Student: How does a small protein hold on to a site that mixes oily side chains, charged groups and a strand's polar backbone? That is the problem posed by this DEAD/DEAH box helicase family protein from Francisella tularensis.

Target sequence: KTVLSAFDIASIIPKRCLFVVHRTNIAIKAQETFDKVISDKTLGLYTGGNITSAEYLFATVQTLKNSKVLANFKSIDFEYIIIDEVHHAEAESYKKVLAHFTPKFLLGMTA

Starting minibinder, 64 residues: PKVKIEAKPYPFLSSPNPDTIVLIVTIDRDADEDDYKEIIEEMRKAERKYRKNGKVRFFFIVNN

A model of the two together, with the target as the first chain:
Amino acid sequence: KTVLSAFDIASIIPKRCLFVVHRTNIAIKAQETFDKVISDKTLGLYTGGNITSAEYLFATVQTLKNSKVLANFKSIDFEYIIIDEVHHAEAESYKKVLAHFTPKFLLGMTA
Amino acid sequence: PKVKIEAKPYPFLSSPNPDTIVLIVTIDRDADEDDYKEIIEEMRKAERKYRKNGKVRFFFIVNN
Repeated sequence: KTVLSAFDIASIIPKRCLFVVHRTNIAIKAQETFDKVISDKTLGLYTGGNITSAEYLFATVQTLKNSKVLANFKSIDFEYIIIDEVHHAEAESYKKVLAHFTPKFLLGMTA
Repeated sequence: PKVKIEAKPYPFLSSPNPDTIVLIVTIDRDADEDDYKEIIEEMRKAERKYRKNGKVRFFFIVNN
């Protein structure tokens, strides 16, 4: 499903995109997949061990749930947000992150 | 097509905001990358069908 999300992003080409995952290794793999499909945007990790400034960020929910981290982002900073394993959306960490942002597009992926 | 799209709520993501449309995208298990462009076209068709004003937000929930 990551490839599907990358194709959708390539068709819309949002100004900024946030890809939210549960684990760092999933964020790295998602970035690798996007790198094969997306050519005109900067890609970067936003995890506990690797914080970058990029147009398309691949972040763990554990990093994003921190209020000081969230305060660095406006509610509208990301036009398009992707949520991996969206069936976890009831978790307080996911709720906190999702409550902070008001994207035009949200793509949730589940199995 | 290898996809079905339905406008219906999804638990914990159903916004009280009336400008948010939730679309459930059910993809056949045998769909592959060759099918993805058609699936995305169907998602955009559904977006156009449900778009009302410029403030509408779309939550797509993709499952198989």

Tutor: The binder's first helix lies against the target helix carrying L4, F7 and D8, while its third strand hydrogen-bonds to the target backbone from K104 to T110. All structures and outcomes here come from prediction, with no assay behind them. Each mutant is compared with the parent sequence, the best binder so far.

Student: Take R44Y, E47Y and F59M together. Binder R44 forms a salt bridge with target D8, E47 rests on target F105, and F59 meets target L106.

Tutor: This mutant comes out far behind in the prediction, with no reliable placement on the target. Losing the salt bridge may hurt, but the mutations cannot be judged separately.

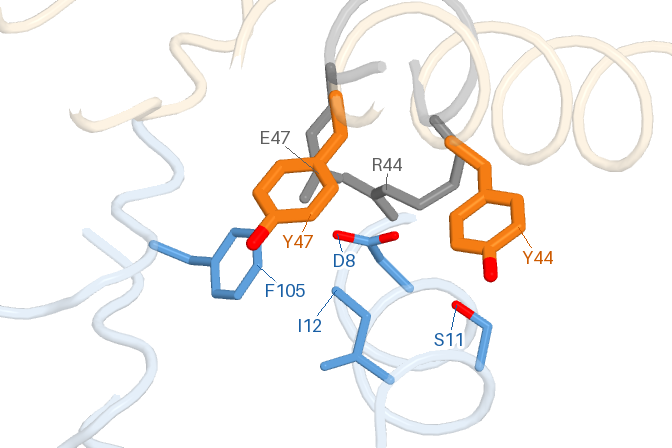
R44Y and E47Y, overlaid on the parent's pose near target D8, S11, I12 and F105, with old side chains gray, new ones orange and target residues blue. Throughout, dashed lines are the polar contacts of just the one model drawn; only those that persist from model to model count as bonds in the text.

Student: What about I61S? That strand isoleucine contacts target V86.

Tutor: It is predicted to destabilize the complex greatly. Serine only grazes target T110, and binder Y10 also loses V86. A small polar group probably cannot sustain that hydrophobic cluster.

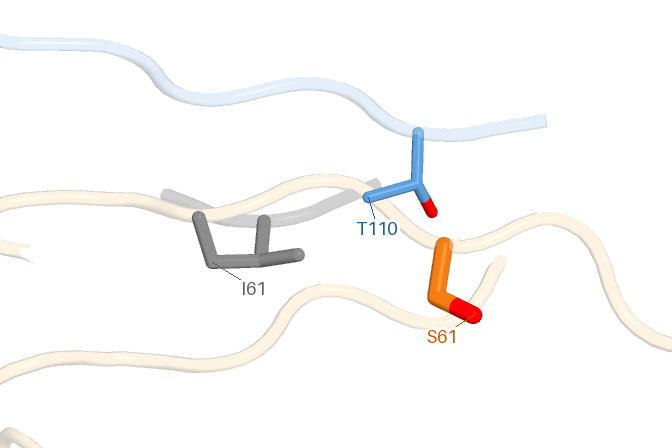
I61S near target T110, with the old binder overlaid on the new pose.

Student: And F60Y, where the backbone hydrogen-bonds to target L106 and G108?

Tutor: It comes out behind in the prediction. Tyrosine keeps those bonds and adds contact with target L107, so the contacts leave the loss unexplained. Its hydroxyl may be awkward in nonpolar surroundings.

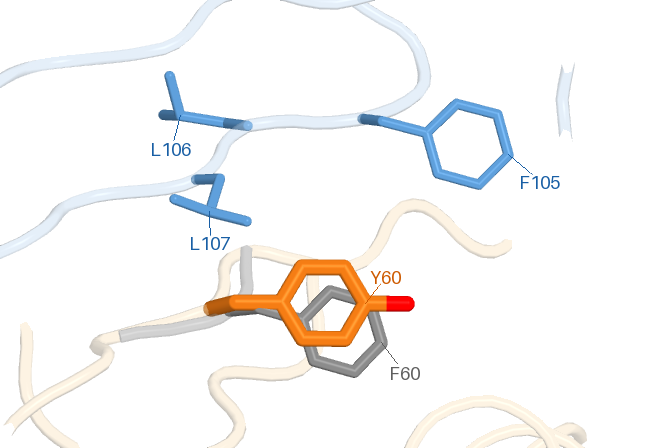
F60Y with target F105, L106 and L107.

Student: How do F12G, T20I and V56K fare? Loop residue F12 touches target A89 and E90, while T20 and V56 have no regular target partner.

Tutor: The trio is predicted to stabilize the complex and becomes the parent sequence. G12 and I20 make no lasting target contact, and K56 brushes target K104. Binder V62 and N63 gain hydrogen bonds to target T110 and R44 reaches target I12, although Y10 and I61 lose V86. The binder may sit more favorably, but no single mutation can take the credit.

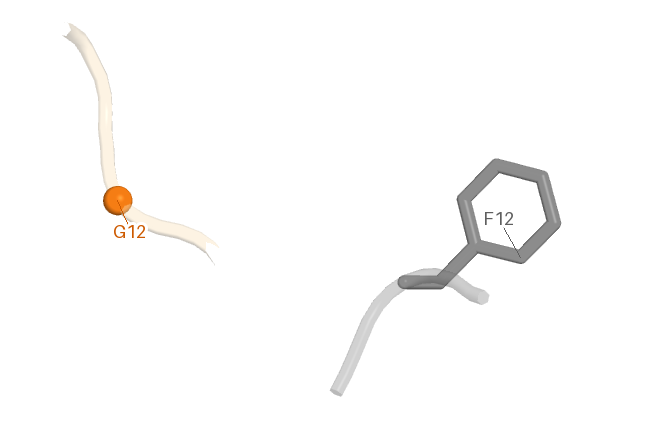
F12G, with the old binder overlaid on the new pose and no target residue near enough to draw.

Student: Consider I39R, E47H and F59I. I39 lightly touches target L4, E47 contacts F105, and F59 contacts L106.

Tutor: The prediction puts this mutant far behind and cannot place it with confidence. A charge beside L4 could be costly, as could either of the other changes.

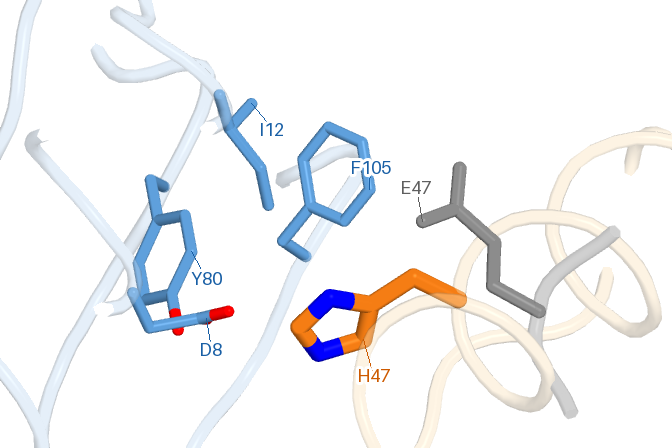
E47H with target D8, I12, Y80 and F105.

Student: What of I40Y, F60T and N64I? I40 lies against target L4, F7 and D8, F60 pairs with the target strand, and N64 hydrogen-bonds to target K1.

Tutor: A large destabilization is predicted, again without a dependable pose. Tyrosine might crowd the helices, threonine removes a ring, and isoleucine has no side-chain hydrogen bond to offer. Any could contribute.

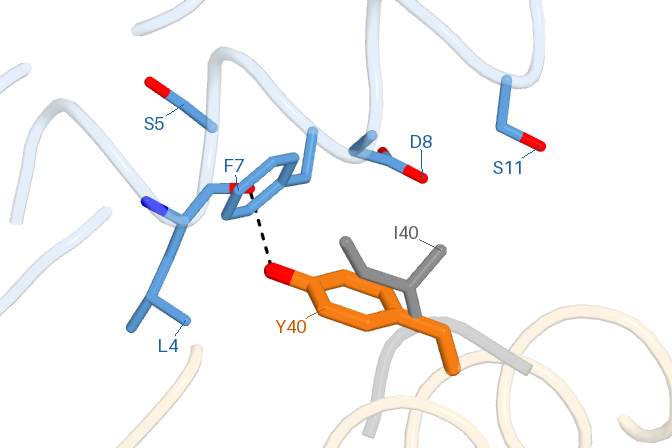
I40Y with target L4, S5, F7, D8 and S11.

Student: Suppose E47K alone reverses the charge beside target F105.

Tutor: It lands far behind in the prediction. Lysine keeps F105 and forms a salt bridge with target D8, but binder R44 loses both D8 and I12. The lysine seems to displace the arginine, so a new salt bridge need not be a net gain.

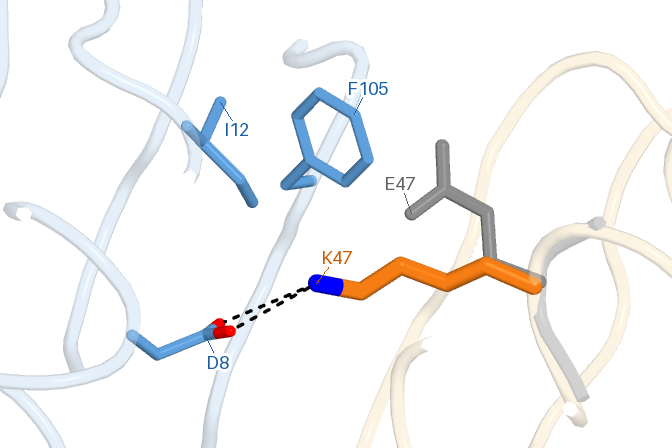
E47K with target D8, I12 and F105.

Student: And Y36W, I39H, R44E and F60Y together? Y36 covers target V3, L4 and F7, I39 skims L4, R44 meets D8 and I12, and F60 bonds to the target strand.

Tutor: They are predicted to destabilize the complex severely, and no trustworthy pose emerges. Glutamate would plausibly repel D8, and F60Y is already unfavorable alone in the starting binder, but their shares are unknown.

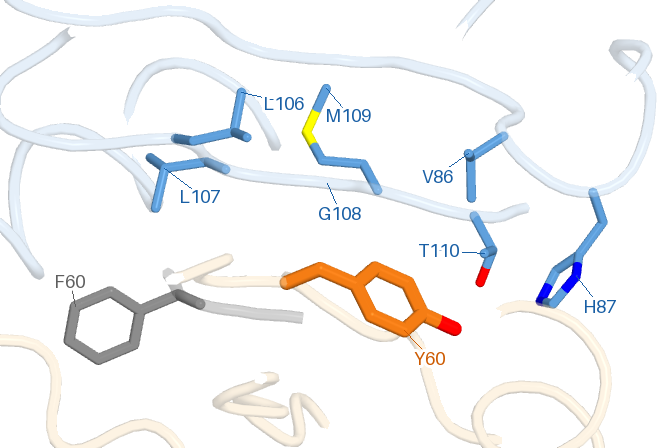
F60Y with target V86, H87 and L106 through T110.

Student: R51Y changes a helix residue with no persistent target contact. What happens?

Tutor: It falls behind in the prediction. Tyrosine finds no partner either, yet binder R44 loses target I12, E47 loses F105, and R57 loses K104. The effect looks indirect, perhaps because R51 helps position nearby binder side chains.

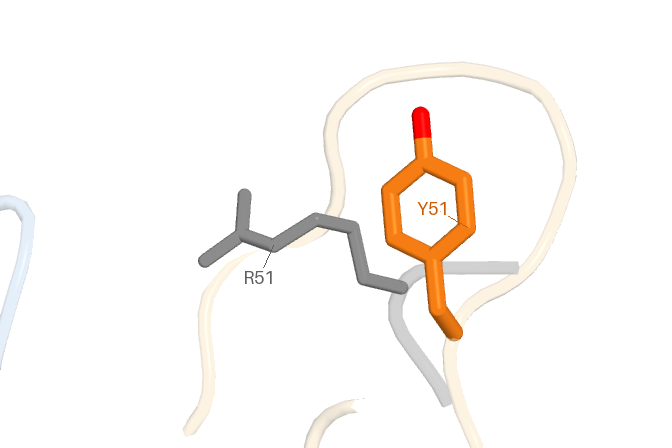
R51Y, with the old binder overlaid on the new pose and no target residue within drawing range.

Student: How about I40V, at the residue touching target L4, F7 and D8?

Tutor: This one comes out ahead in the prediction and is carried forward. Valine keeps F7 and D8 but gives up L4, which binder I39 now contacts. Binder K37 gains F7, and F60 gains target L107. Removing one carbon may let the helices settle together better.

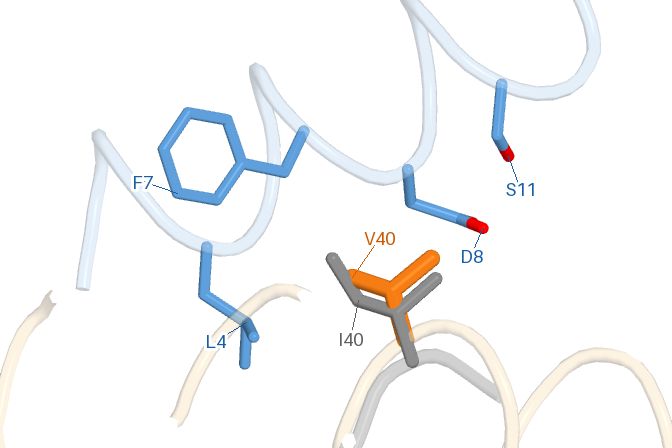
I40V with target L4, F7, D8 and S11.

Student: Then Y36A, at the tyrosine spanning target V3, L4 and F7?

Tutor: Alanine is predicted to destabilize the complex. It retains only F7, and binder E33 loses V3. A methyl group probably covers too little of this hydrophobic patch.

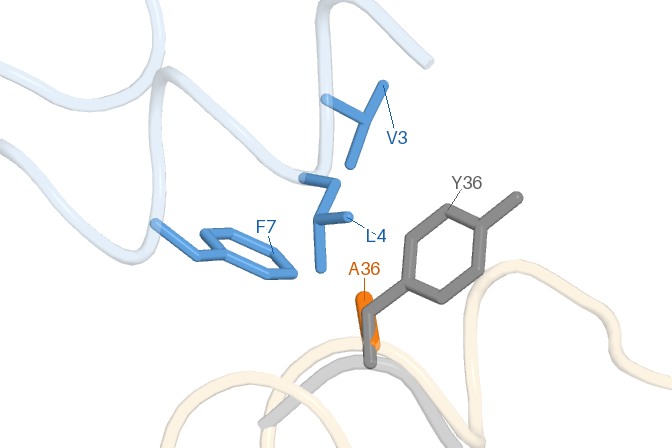
Y36A with target V3, L4 and F7.

Student: Take E33A, M43L and F58R. E33 contacts target V3, and M43 grazes L4, D8 and L107. F58 rests on F105, with backbone bonds to K104 and L106.

Tutor: The mutant trails far behind in the prediction, and the binder shifts. A33 meets F7 and L43 just reaches D8, while R58 bonds to the target's P103 backbone in place of the old pairing. Disrupted strand pairing is a plausible cause, though F58R is not isolated.

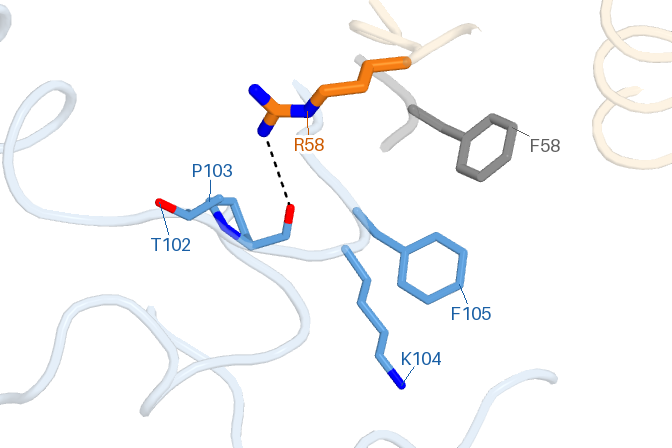
F58R with target T102, P103, K104 and F105.

Student: What about E33A with I39M, E47F and F59Y? The old residues touch target V3, L4, F105 and L106, respectively.

Tutor: Predicted stability drops, and the pose moves. A33 and M39 lack stable partners, F47 meets target I9 and A10, and Y59 touches P103 and L106. Binder Y36 loses its whole patch, which the new contacts apparently fail to offset.

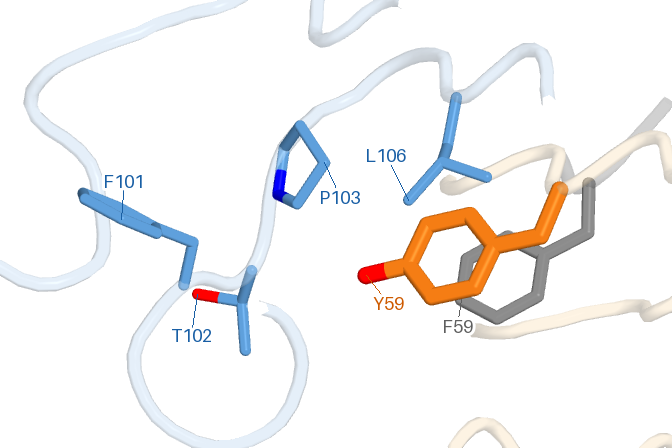
F59Y with target F101, T102, P103 and L106.

Student: Consider I21V, K37L, F58W and N63E. I21 has no regular target contact, K37 touches target F7, F58 pairs with the strand beside F105, and N63 brushes K1 and T110.

Tutor: Together they are predicted to stabilize the complex, giving a new parent sequence. W58 keeps the backbone bonds and lies against both K104 and F105. L37 retains F7, while V21 and E63 behave much as their predecessors do. Binder Y10 and I61 regain target V86, and L13 regains A89. A broader ring and an oilier partner for F7 may help, but the gain belongs to the set.

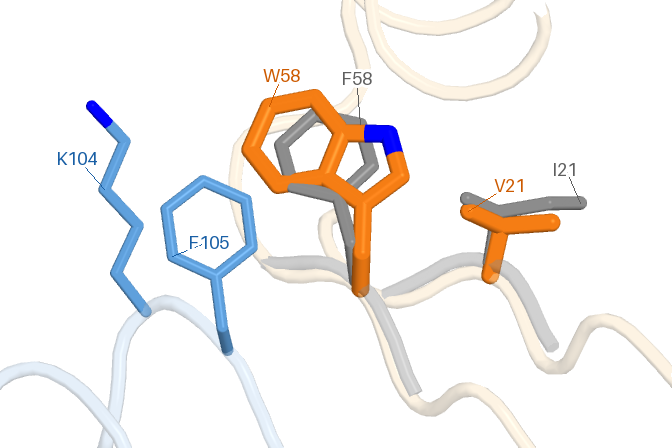
F58W and I21V, shown with target K104 and F105.

Student: And G12V, E33R, V40H and V62S? G12 skims target A89 and E90, E33 touches V3, and V40 meets F7 and D8. V62 contacts K1, L4 and L107, with backbone bonds to G108 and T110.

Tutor: That combination comes out far behind in the prediction. H40 touches L4 and F7 and hydrogen-bonds to D8, but S62 keeps only a faint contact with T110. R33 has no partner, and V12 grazes target K95. Losing the valine's packing and strand bonds may outweigh the new bond, though the causes are mixed.

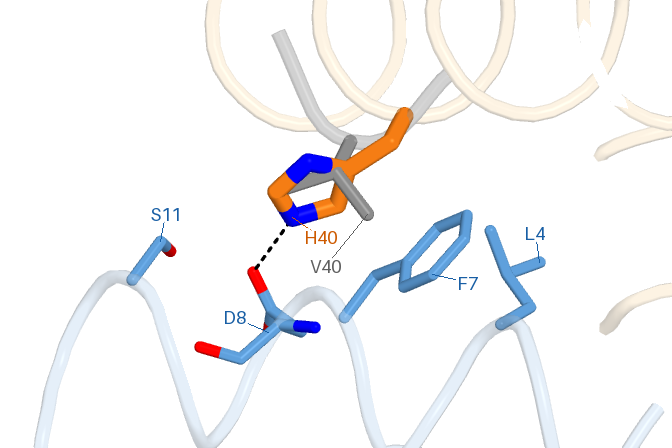
V40H with target L4, F7, D8 and S11.

Student: What does F59Y do alone, beside target L106?

Tutor: The prediction is about level, and the parent sequence stays. Tyrosine keeps L106, so the hydroxyl seems tolerated here, unlike at position 60. That hints that the other mutations drive the earlier loss involving F59Y, although the parent differs.

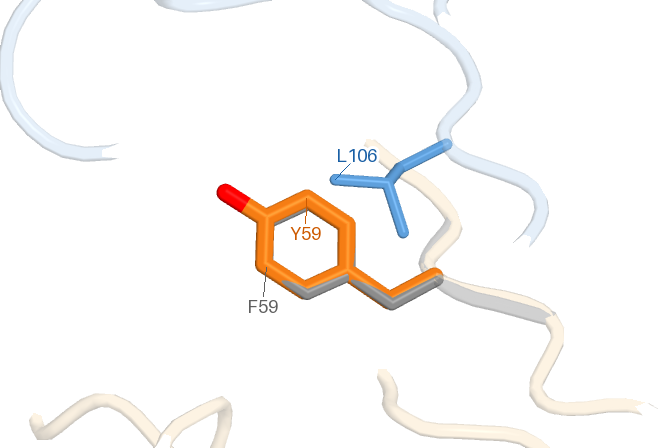
F59Y with target L106.

Student: And L37I, against target F7?

Tutor: Predicted stability is essentially unchanged, so leucine remains. Isoleucine also touches F7, suggesting that either branched shape serves.

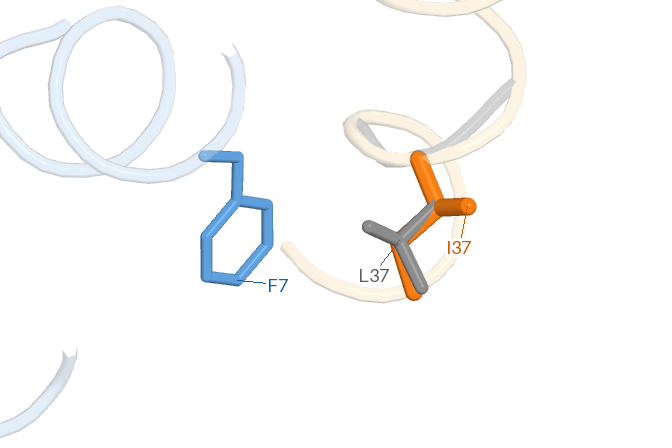
L37I with target F7.

Student: How do L13K, Y36H and V62M fare? L13 touches target A89, Y36 covers V3, L4 and F7, and V62 pairs with the strand while touching K1, L4 and L107.

Tutor: They are predicted to destabilize the complex sharply. H36 keeps the same partners, and M62 keeps the strand bonds while trading K1 for target M109. K13 loses A89, and binder Y10 and I61 lose V86. Weaker hydrophobic packing there might explain it, without singling out a mutation.

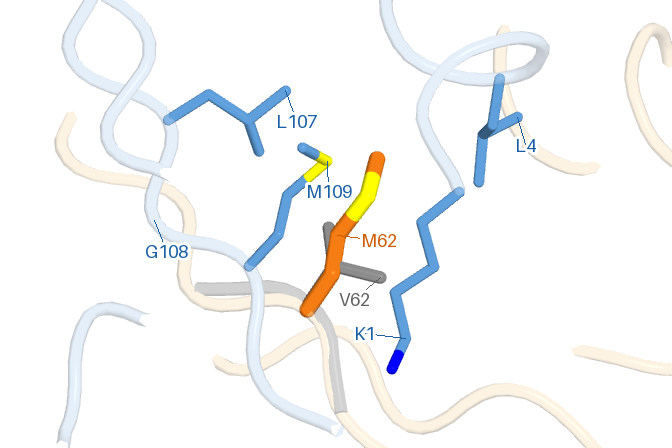
V62M with target K1, L4, L107, G108 and M109.

Student: What about E47F alone, where the glutamate rests on target F105?

Tutor: It comes out far behind in the prediction. Phenylalanine still touches F105, and binder R57 loses target K104, which hardly explains so large a drop. Since every replacement at 47 appears in a losing mutant, the negative charge may matter, perhaps by organizing binder R44 and R51.

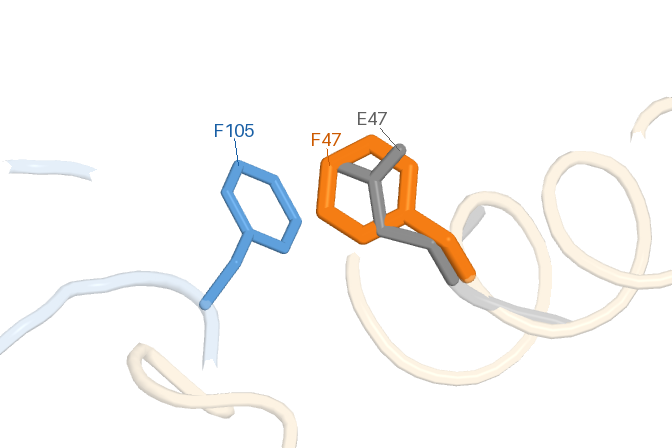
E47F with target F105.

Student: Which design is best overall?

Tutor: The one carrying F12G, T20I, I21V, K37L, I40V, V56K, F58W and N63E. It comes out far ahead of the start in the prediction, with a confidently modelled interface.

Final sequence: PKVKIEAKPYPGLSSPNPDIVVLIVTIDRDADEDDYLEIVEEMRKAERKYRKNGKKRWFFIVEN

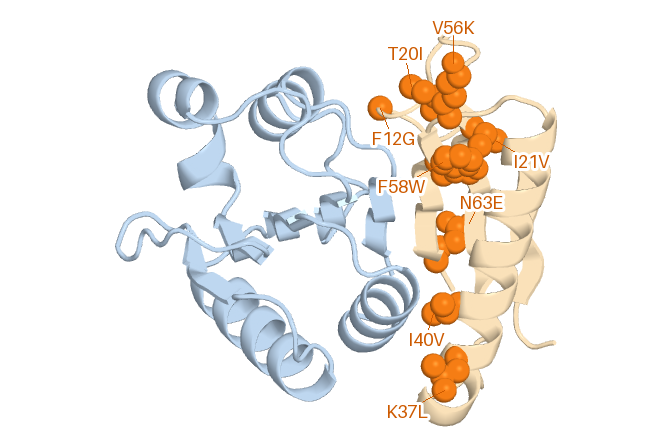
The final complex, with the target pale blue, the binder pale orange and side chains that differ from the start as orange spheres.

Student: So what does this target want from a binder?

Tutor: The predictions favor a binder strand whose positions 58, 60 and 62 hydrogen-bond to the target backbone from K104 to T110. Its side chains are hydrophobic: an aromatic at 58, phenylalanine or tyrosine at 59, phenylalanine at 60, isoleucine at 61 and valine at 62. Binder I61, Y10 and L13 cover target V86 and A89.

On the helix, they favor a broad ring at 36 over target V3, L4 and F7, leucine or isoleucine at 37, and a compact valine at 40. They also favor keeping R44 paired with target D8, along with E47 and R51.

The changes they disfavor are lysine or phenylalanine at 47, alanine at 36, serine at 61, and tyrosine at 51 or 60. Bulky residues at 40 and polar ones at 58 or 62 deserve caution too, although that evidence comes only from combined mutations.